Designing an antibody against a TPR repeat protein of Orientia tsutsugamushi

A site that mixes hydrophobic and charged side chains poses a chemical problem: a binder must shield the nonpolar surface from water without burying charges that have no partner. Our target, a TPR repeat family protein from Orientia tsutsugamushi, presents such a mixture across its helices and a nearby loop. The binder is an antibody Fv. All structures and mutation effects described here come from computational prediction, and none is measured.

Target sequence: MQHIHNKGYVLSMYSEAIESCNLAIKYNPNCAEAYYRRGMILEKLGKHQEAVENLDIAIKYKPNFAEKLS

Starting design: VH: EVQLVESGGGLVQPGGSLRLSCVASGLTIDDYIMSWVRQAPGKGLEWVSAIDSISGMPYYSDSVKGRFTISRDSSMNTLYLQMDSLRVEDTAVYFCARLLLLPSSSSNRAVLFFDYWGQGTLVTVSS VL: QSVVTQPPSVSAAPGQKVTISCSGGSFGSDYYYVSWYQQLPGTAPKLLIYDNNQRASGIPDRFSGSKSGTSATLDITGLQTGDEADYYCGTRGSTLFGTVFGGGTKLTVL

The predicted pose of the binder on its target:
């Protein structure tokens, strides 16, 4: 792990994480965790509307996603 | 009973640093999106930062990005806000709060709101 | 961008009804849900209403919320002197976590 603060390295990590989420969704289109994780990465990339859409999908498939809801 | 108790506020000069703590009881902070919200004297509320429950990724408002770091210590059930390069405009009461995520009752949207708040800790940045 | 506007103050007598407004140009969309917070003098905010009209646990039904068009409202009936506080609306801003709050409304019970 060299140059961990390099913007190019960080963007590459986000791209790989998104591809992993995309693959998980491809094999299980109802995987709430994959949508949530993809949303969090999209938010980091400044893609705020896409992040919100992914969060909406996550909660649709698992309404108690935050688990022990009060 | 859920309690969020902030500490670490005080008087500091511009350019200085402070670390705020929020000790939680009655909830496990790692299970929830935890946030900092601030209120300048005589002013309204402003969101500062959040840390996500699943991945632990931190998020910041543009006004503090690059200067503040949100983190947590699971063993102490404590949320932190490291504040560096402090400015006069950072003067505020800082609240620890839980940002709860629920499905809307009327749409296909996720709804986010602050249901538990600490009592706050005052940070004064002054020469 | 997402500016949310509240009147700076409202007042009414004990036992009366008051309406506090919260205006946002984007409120016509179901993307922007409104929450309401009460801040008693010298204390932390307390959640009253979320998802436009859902009361938080323990909040009496004399507090109610609604959203229509570009406006949201908080109605308080049977006003009590203990209701004297600042009231904030909050909504989702342009970012996932960036809540945008109104400037606050000071309620005076005369």
């Amino acid at each position: 792990m060299q140059h961990i603060h390099n913007k190019g390295y960080v963007l590459s990590m986000y791209s790989e994480a998104i591809e992993s989420c995309n693959l998980a969704i491809k094999y299980n289109p109802n995987c709430a965790e994959a949508y949530y994780r993809r949303g969090m990465i999209l938010e980091k990339l400044g893609k705020h509307q896409e992040a919100v859409e992914n969060l909406d999908i996550a909660i649709k498939y698992k309404p108690n996603f935050a688990e022990k809801l009060s | 009973e859920v309690q969020l108790v902030e500490s670490g506020g005080g008087l500091v000069q511009p350019g200085g640093s402070l670390r705020l703590s929020c000790v939680a009881s009655g909830l496990t902070i790692d299970d929830y999106i935890m946030s900092w919200v601030r209120q300048a004297p005589g002013k309204g509320l402003e969101w500062v930062s959040a840390i996500d429950s699943i991945s632990g990724m931190p998020y910041y408002s543009d006004s503090v990005k690059g200067r503040f770091t949100i983190s947590r210590d699971s063993s102490m059930n404590t949320l932190y806000l490291q504040m560096d390069s402090l400015r006069v405009e950072d003067t505020a009461v800082y609240f620890c709060a839980r940002l709860l995520l629920l499905p809307s009752s009327s749409s296909n949207r996720a709804v986010l709101f602050f249901d538990y708040w600490g009592q706050g800790t005052l940070v004064t940045v002054s020469s | 961008q997402s500016v949310v506007t509240q009147p700076p103050s409202v007042s009414a007598a004990p036992g009366q009804k008051v309406t506090i407004s919260c205006s946002g140009g984007s409120f016509g969309s179901d993307y922007y849900y409104v929450s309401w917070y009460q801040q008693l003098p010298g204390t932390a905010p307390k959640l009253l209403i979320y998802d436009n009209n859902q009361r938080a646990s323990g909040i009496p039904d004399r507090f109610s919320g609604s959203k229509s068009g570009t406006s949201a409202t908080l109605d308080i009936t049977g006003l009590q002197t203990g209701d004297e506080a600042d009231y904030y609306c909050g909504t989702r801003g342009s970012t996932l976590f960036g809540t945008v709050f109104g400037g606050g409304t000071k309620l005076t019970v005369l």

Residues are numbered sequentially along each chain, not by an antibody convention. At the start, the heavy-chain loop CDR-H2 covers target Tyr36, Met40 and Lys44, while CDR-H3 meets target Leu55, Asp56 and Ile59. The light-chain loop CDR-L3 spans the two patches. Each candidate is made from, and compared with, the best design so far, called the parent.

1. Once heavy-chain Pro58Arg/light-chain Arg92Tyr is introduced, the predicted interaction weakens. Heavy-chain Arg58 keeps the backbone hydrogen bond to target Lys44, and light-chain Tyr92 adds target His48 to the existing contact with Val52. In CDR-H2, however, Tyr59 loses its hydrogen bond to the target Met40 backbone, and Ile54 and Met57 lose some packing. These losses may outweigh the new aromatic contact. The parent stays.

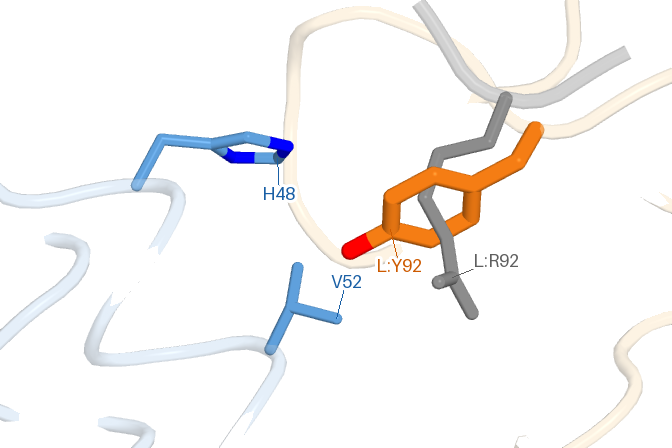
Light-chain Arg92Tyr beside target His48 and Val52, with the old side chain gray, the new one orange and target residues blue. Each close-up shows one of several predicted models, with close polar atoms joined by dashes; the discussion ignores those that don't recur across predictions.

2. Predicted binding after heavy-chain Asp52Thr/Leu101Ile deteriorates sharply. In the parent, heavy-chain Asp52 lies against target Tyr36 and Met40, and heavy-chain Leu101 against target Leu55 and Ile59. Both replacements branch close to the backbone, and one removes a charge. The candidate cannot be placed reliably on the target, so contacts cannot show which mutation does the damage. It is set aside.

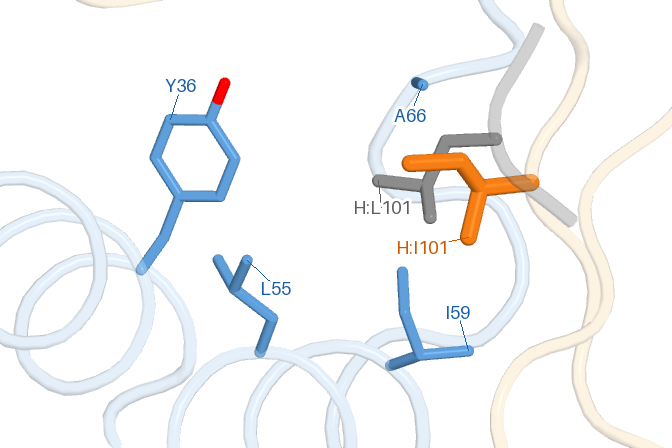
Heavy-chain Leu101Ile with target Tyr36, Leu55, Ile59 and Ala66.

3. For light-chain Asp30Gly/Leu96Pro, the computed binding outlook is strongly negative. No dependable bound structure emerges, and the parent stands. Light-chain Asp30 has no stable target contact, whereas light-chain Leu96 nestles among target Met40, Glu43, Ala51, Val52 and Leu55 and bonds to Glu43 through its backbone. Proline has less reach and no backbone NH, making it the likelier culprit, although glycine could also loosen CDR-L1.

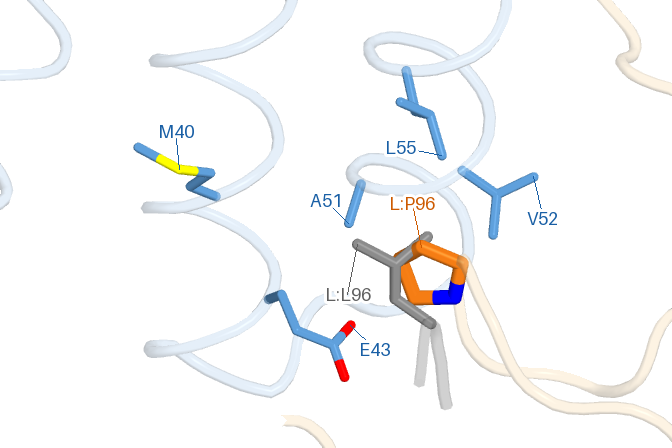
Light-chain Leu96Pro among target Met40, Glu43, Ala51, Val52 and Leu55.

4. The verdict on heavy-chain Asp31Asn/light-chain Tyr31Met is a predicted loss of affinity. Heavy-chain Asn31, in CDR-H1, forms hydrogen bonds to the target Lys68 backbone that the aspartate lacks. Light-chain Met31 keeps the contact with target Val52 and adds Gln49. Meanwhile, heavy-chain Ile54, Met57 and Ala110 lose contact with target Arg37, Tyr14 and Leu55, respectively. Gains on the target loop may come at the expense of the helices, and neither mutation is kept.

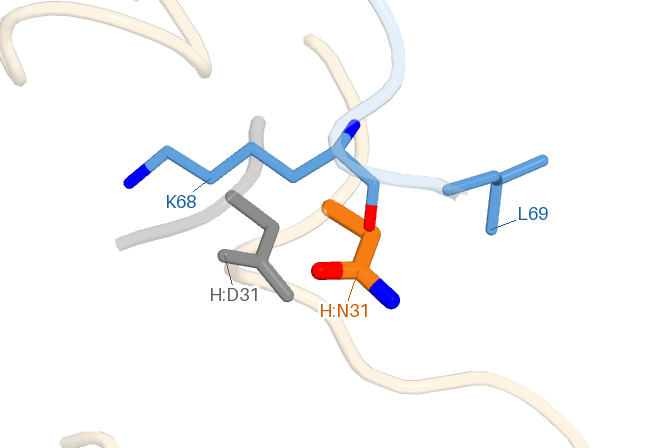
Heavy-chain Asp31Asn beside target Lys68 and Leu69.

5. The heavy-chain Met57Phe mutant is expected to bind about as well as the parent. This CDR-H2 position still touches target Met40 and Lys44, but exchanges target Tyr14 for Ile41. One large hydrophobic side chain apparently substitutes for another without a net gain, so methionine stays.

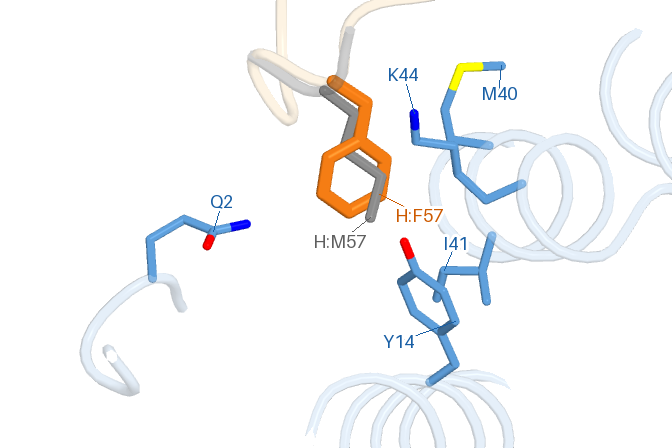
Heavy-chain Met57Phe with target Tyr14, Met40, Ile41 and Lys44.

6. With heavy-chain Met57Val/Arg98Gly/Leu102Ile/Pro103Tyr, the antibody is predicted to bind far less tightly. In the parent, heavy-chain Pro103 rests on target Ile59 and Pro63, while heavy-chain Arg98 and Leu102 make little or no contact. Removing a proline and adding a glycine could unsettle CDR-H3, and valine shortens the CDR-H2 side chain that covers target Met40. The modelled complex is too uncertain to test either idea, and all four mutations are dropped.

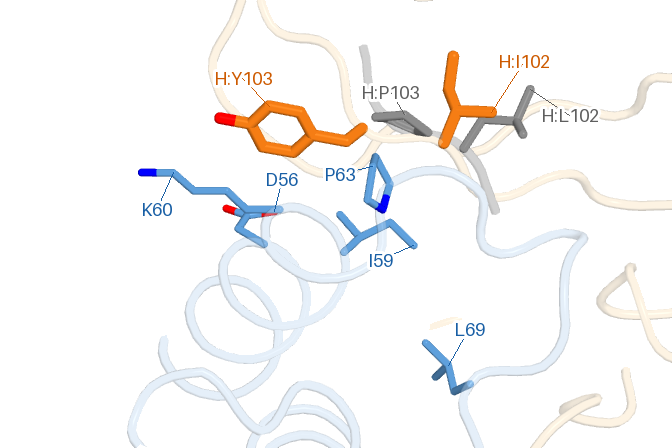
Heavy-chain Pro103Tyr/Leu102Ile near target Asp56, Ile59, Lys60, Pro63 and Leu69.

7. Once heavy-chain Pro58Lys/Tyr59Phe/Ala110Pro and light-chain Phe97Leu are introduced, the predicted interaction weakens greatly. Phenylalanine lacks the hydroxyl with which heavy-chain Tyr59 bonds to the target Met40 backbone. Proline may disrupt the backbone bond from heavy-chain Ala110 to target Asp56, and light-chain position 97 loses the ring that meets target Met40. Without a trustworthy bound arrangement, these remain possible causes only. The parent is retained.

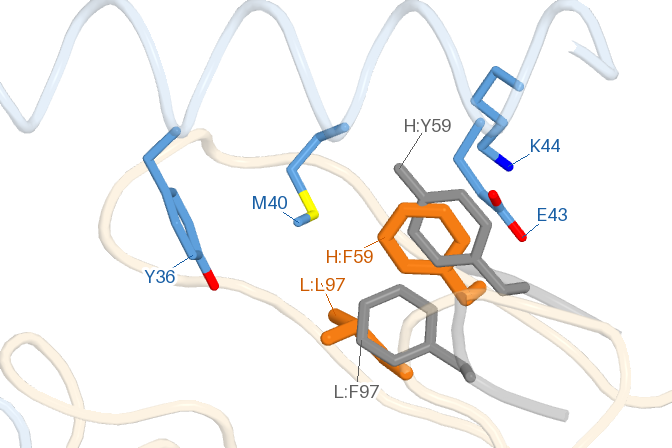
Heavy-chain Tyr59Phe/light-chain Phe97Leu with target Tyr36, Met40, Glu43 and Lys44.

8. Modelled binding after heavy-chain Leu100Val/Leu112Met deteriorates. In CDR-H3, position 100 holds no lasting contact as either leucine or valine, and position 112 gives up a glancing contact with target Leu55. Other heavy-chain residues gain contacts with target Ala66 and Glu67, but the same helix contacts disappear as in candidate 4. The effect therefore looks indirect, and the parent stays.

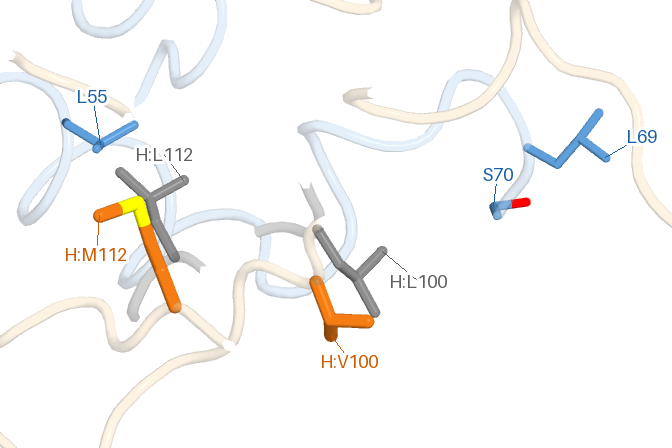
Heavy-chain Leu100Val/Leu112Met near target Leu55, Leu69 and Ser70.

9. For heavy-chain Asp52Gln/Leu102Phe with light-chain Thr95Ile/Leu96Met, the computed outlook is much poorer binding. In the parent, light-chain Thr95 touches target His48, light-chain Leu96 sits between target Met40 and Leu55, and heavy-chain Asp52 meets target Tyr36. Longer or bulkier replacements may fit these places badly, but no reliable complex is available to show it. None is carried forward.

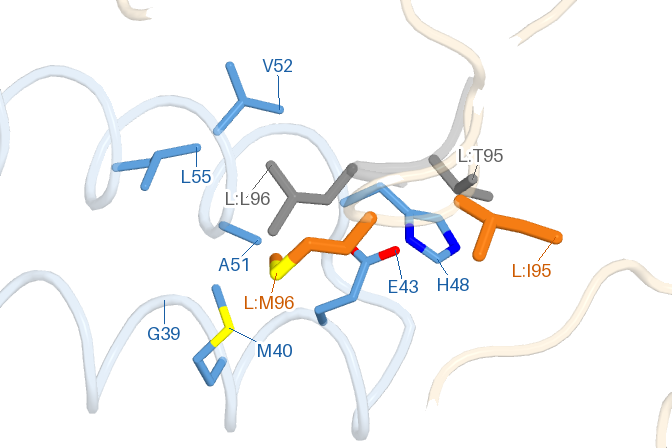
Light-chain Leu96Met/Thr95Ile laid onto the parent's pose, near target Met40, Glu43, His48, Val52 and Leu55.

10. The verdict on heavy-chain Leu100Arg/Leu101Ile is a predicted gain in affinity. Where leucine has no steady partner, heavy-chain Arg100 forms a salt bridge with target Glu67. Heavy-chain Ile101 keeps target Leu55 and Ile59 and adds Ala66. Heavy-chain Asp31 and Ser53 gain hydrogen bonds to the target loop backbone, although CDR-H2 loses some packing on target Arg37 and Met40. The new charge pair is a plausible cause, but it is not tested alone. This candidate becomes the parent.

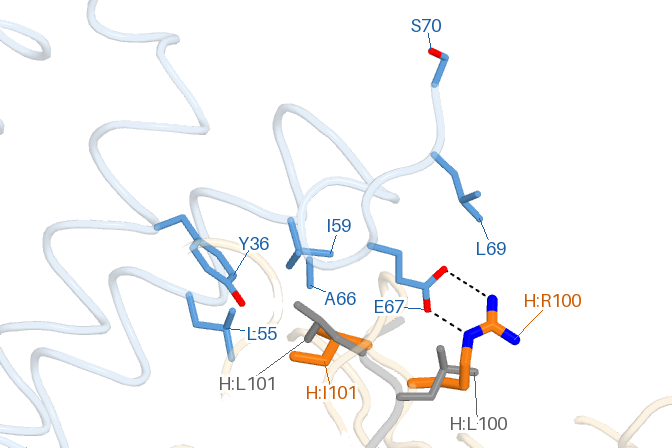
Heavy-chain Leu100Arg/Leu101Ile with target Leu55, Ile59, Ala66 and Glu67.

11. The heavy-chain Ile33Ser mutant is expected to bind more strongly than the parent. Isoleucine at this CDR-H1 position only grazes target Tyr36 and Ala66, and serine grazes Tyr36 alone. The gains lie nearby: heavy-chain Ile54 reaches target Ala66, and heavy-chain Met57 regains target Met40. A smaller side chain may let its neighbours settle closer to the target. Serine is carried forward.

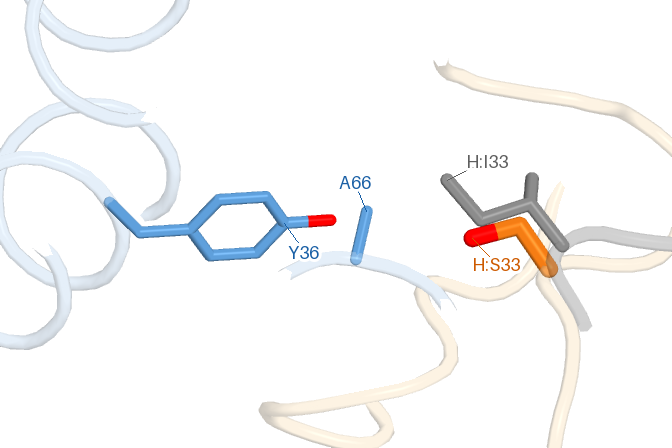
Heavy-chain Ile33Ser beside target Tyr36 and Ala66.

12. With heavy-chain Leu112Ile, the antibody is predicted to bind about as tightly as before. Both isomers merely brush target Leu55 from CDR-H3, so moving the branch point probably changes little at the interface. The parent keeps leucine.

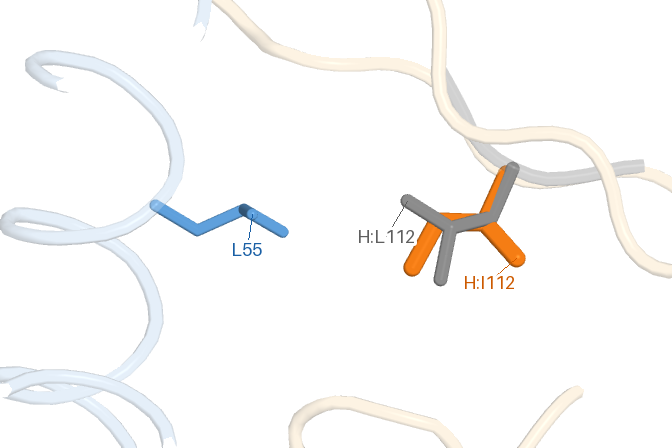
Heavy-chain Leu112Ile beside target Leu55.

13. Once light-chain Asp30Ser is introduced, the modelled interaction persists essentially unaltered. Neither side chain holds a contact with the target, which suggests that the negative charge at this CDR-L1 position matters little. The parent is unchanged.

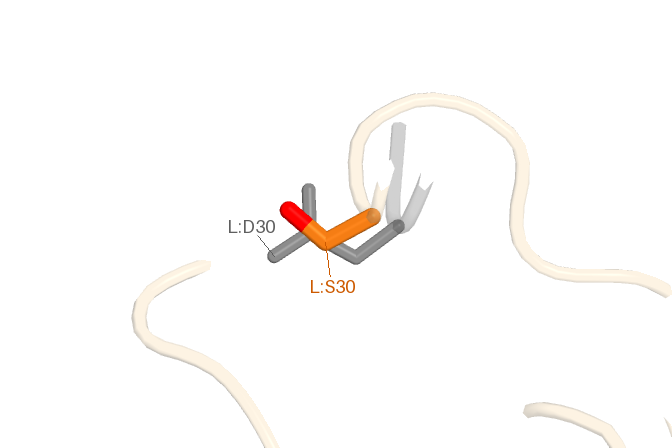
Light-chain Asp30Ser, with no target residue close enough to be drawn.

14. Predicted binding after heavy-chain Thr28Asp/Asp31Gln/Leu112Ile and light-chain Phe97Trp improves. Heavy-chain Gln31 keeps the backbone bond with target Lys68 and now also lies against target Glu67, where a neutral amide may suit better than an acid. Light-chain Trp97 offers target Met40 a larger ring, while heavy-chain Asp28 and Ile112 make only marginal contacts. Heavy-chain Ser55 also reaches target Met40, and light-chain Arg92 loses a salt bridge with target Asp56. No single mutation can take the credit, and all four enter the parent.

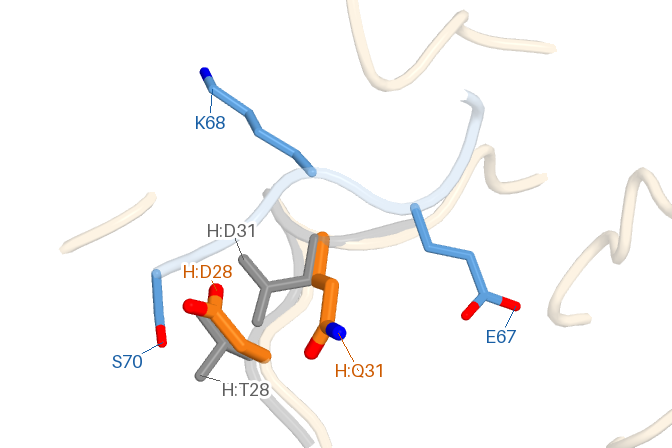
Heavy-chain Asp31Gln/Thr28Asp with target Glu67, Lys68 and Ser70.

15. For heavy-chain Ser33Val/Ile101Lys, the predicted binding outlook is strongly negative. Heavy-chain Val33, like serine, scarcely meets target Tyr36. Heavy-chain Lys101, however, leaves target Leu55, Ile59 and Ala66 for Tyr36 and Glu67, and heavy-chain Gln31 loses its backbone bond with target Lys68. A charged side chain is a poor cover for a hydrophobic patch, which probably contributes, though the added bulk of valine may matter too. The parent stays.

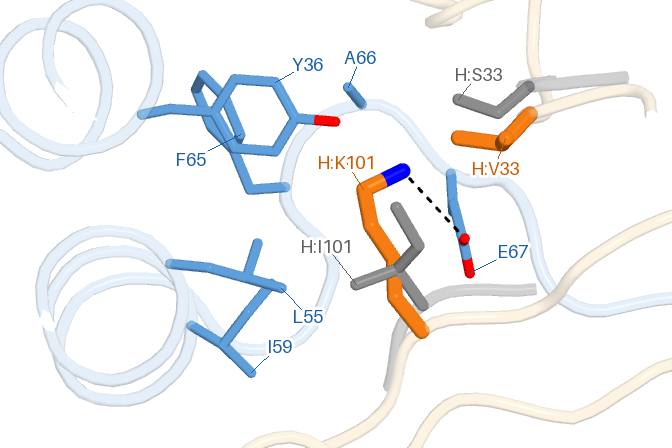
Heavy-chain Ile101Lys/Ser33Val with target Tyr36, Leu55, Ile59, Ala66 and Glu67.

16. The verdict on heavy-chain Ser53Glu/Tyr59Ser is a large predicted loss of affinity. Heavy-chain Glu53 touches target Lys68 but forfeits serine's hydrogen bond to the target Ala66 backbone. Heavy-chain Ser59 only skims target Glu43, whereas tyrosine covers target Met40, Glu43 and Lys44 and supplies a hydrogen bond. The backbone bond from heavy-chain Pro58 to target Lys44 also goes. CDR-H2 seems to lose its hold on both helix and loop, and the candidate is dropped.

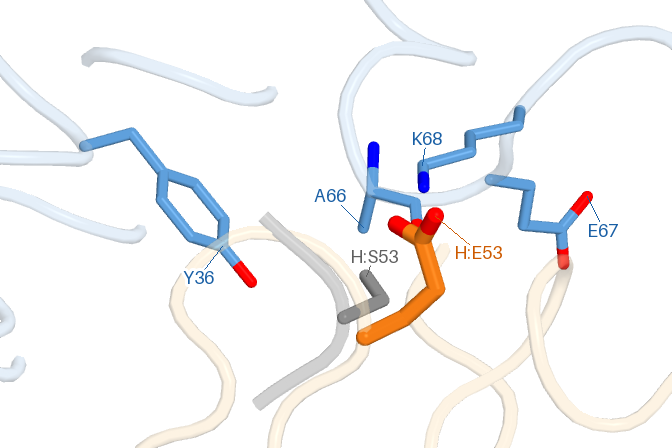
Heavy-chain Ser53Glu near target Tyr36, Ala66, Glu67 and Lys68.

17. The mutant combining heavy-chain Asp28Asn/Ser55Tyr/Tyr59His with light-chain Ser94His is expected to bind less strongly than the parent. Heavy-chain Tyr55 trades target Met40 for Tyr36, Arg37 and a hydrogen bond to target Glu33. Heavy-chain His59 keeps target Glu43 and Lys44 but loses both the packing and the bond at Met40. The other two positions make little or no contact. Uncovering target Met40 may cost more than the new contacts return, and the parent stands.

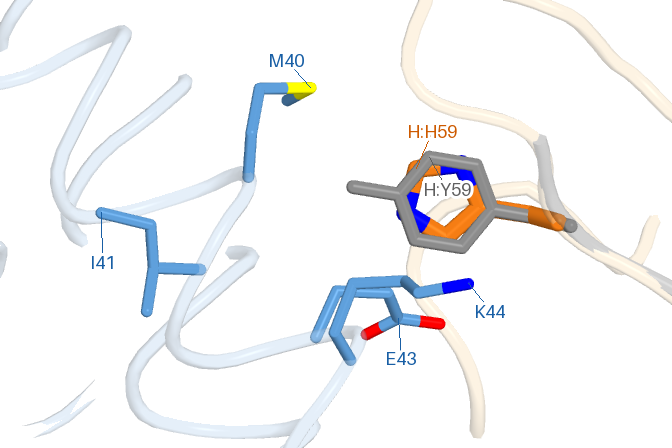
Heavy-chain Tyr59His with target Met40, Ile41, Glu43 and Lys44.

18. With heavy-chain Tyr59Lys/Arg109His, the antibody is predicted to bind far less tightly. Heavy-chain Lys59 gains a salt bridge with target Glu43 but abandons target Met40 and Lys44, and heavy-chain Asp52 and Ser55 lose target Met40 too. In CDR-H3, His109 replaces the salt bridge to target Asp56 with a hydrogen bond, while light-chain Arg92 pairs with that aspartate again. The new charge pairs apparently cannot offset these losses, and neither mutation is kept.

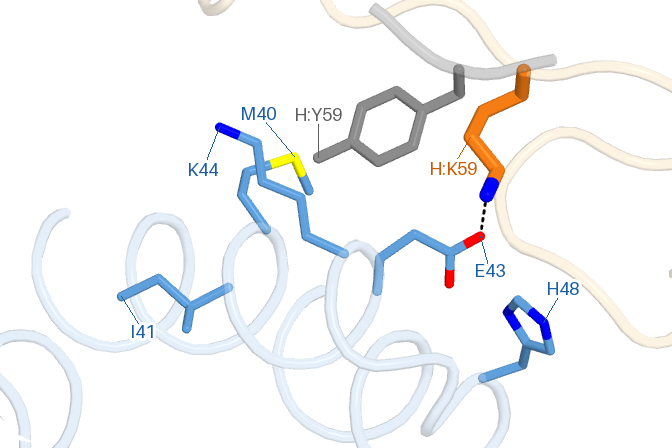
Heavy-chain Tyr59Lys with target Met40, Glu43, Lys44 and His48.

The best design is candidate 14, predicted to bind far better than the start. It carries heavy-chain Thr28Asp/Asp31Gln/Ile33Ser/Leu100Arg/Leu101Ile/Leu112Ile and light-chain Phe97Trp.

Final design: VH: EVQLVESGGGLVQPGGSLRLSCVASGLDIDQYSMSWVRQAPGKGLEWVSAIDSISGMPYYSDSVKGRFTISRDSSMNTLYLQMDSLRVEDTAVYFCARLRILPSSSSNRAVIFFDYWGQGTLVTVSS VL: QSVVTQPPSVSAAPGQKVTISCSGGSFGSDYYYVSWYQQLPGTAPKLLIYDNNQRASGIPDRFSGSKSGTSATLDITGLQTGDEADYYCGTRGSTLWGTVFGGGTKLTVL

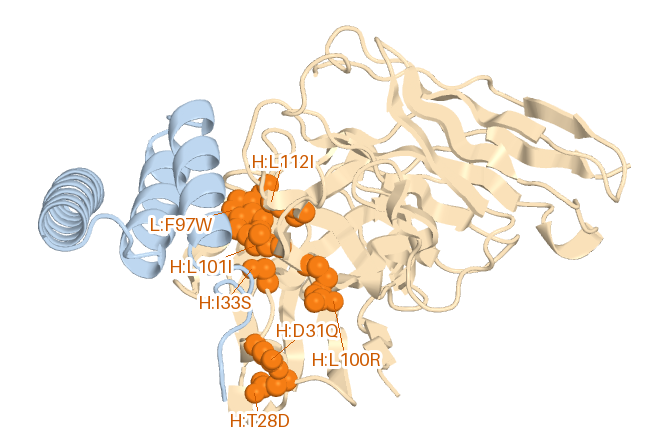
The whole final complex, with the target pale blue, the binder pale orange and side chains that differ from the start as orange spheres.

On the target helices, the predictions favor hydrophobic cover: leucine at light-chain 96, an aliphatic side chain at heavy-chain 101 against target Leu55 and Ile59, and large nonpolar groups around target Met40. These include an aromatic ring at light-chain 97, methionine or phenylalanine at heavy-chain 57, and tyrosine at heavy-chain 59, which both packs and hydrogen-bonds. Around this core, they favor heavy-chain Arg100 and Arg109 opposite target Glu67 and Asp56, hydrogen bonds from heavy-chain Gln31 and Ser53 to the target loop backbone, and a small serine at heavy-chain 33.

The predictions argue against trading packing for charge at heavy-chain 59 or 101. They also suggest avoiding proline where the backbone bonds to the target, at light-chain 96 and heavy-chain 110, and leaving heavy-chain Asp52 and Pro103 in place. Because these warnings come from combined mutations, each is an inference about the individual position.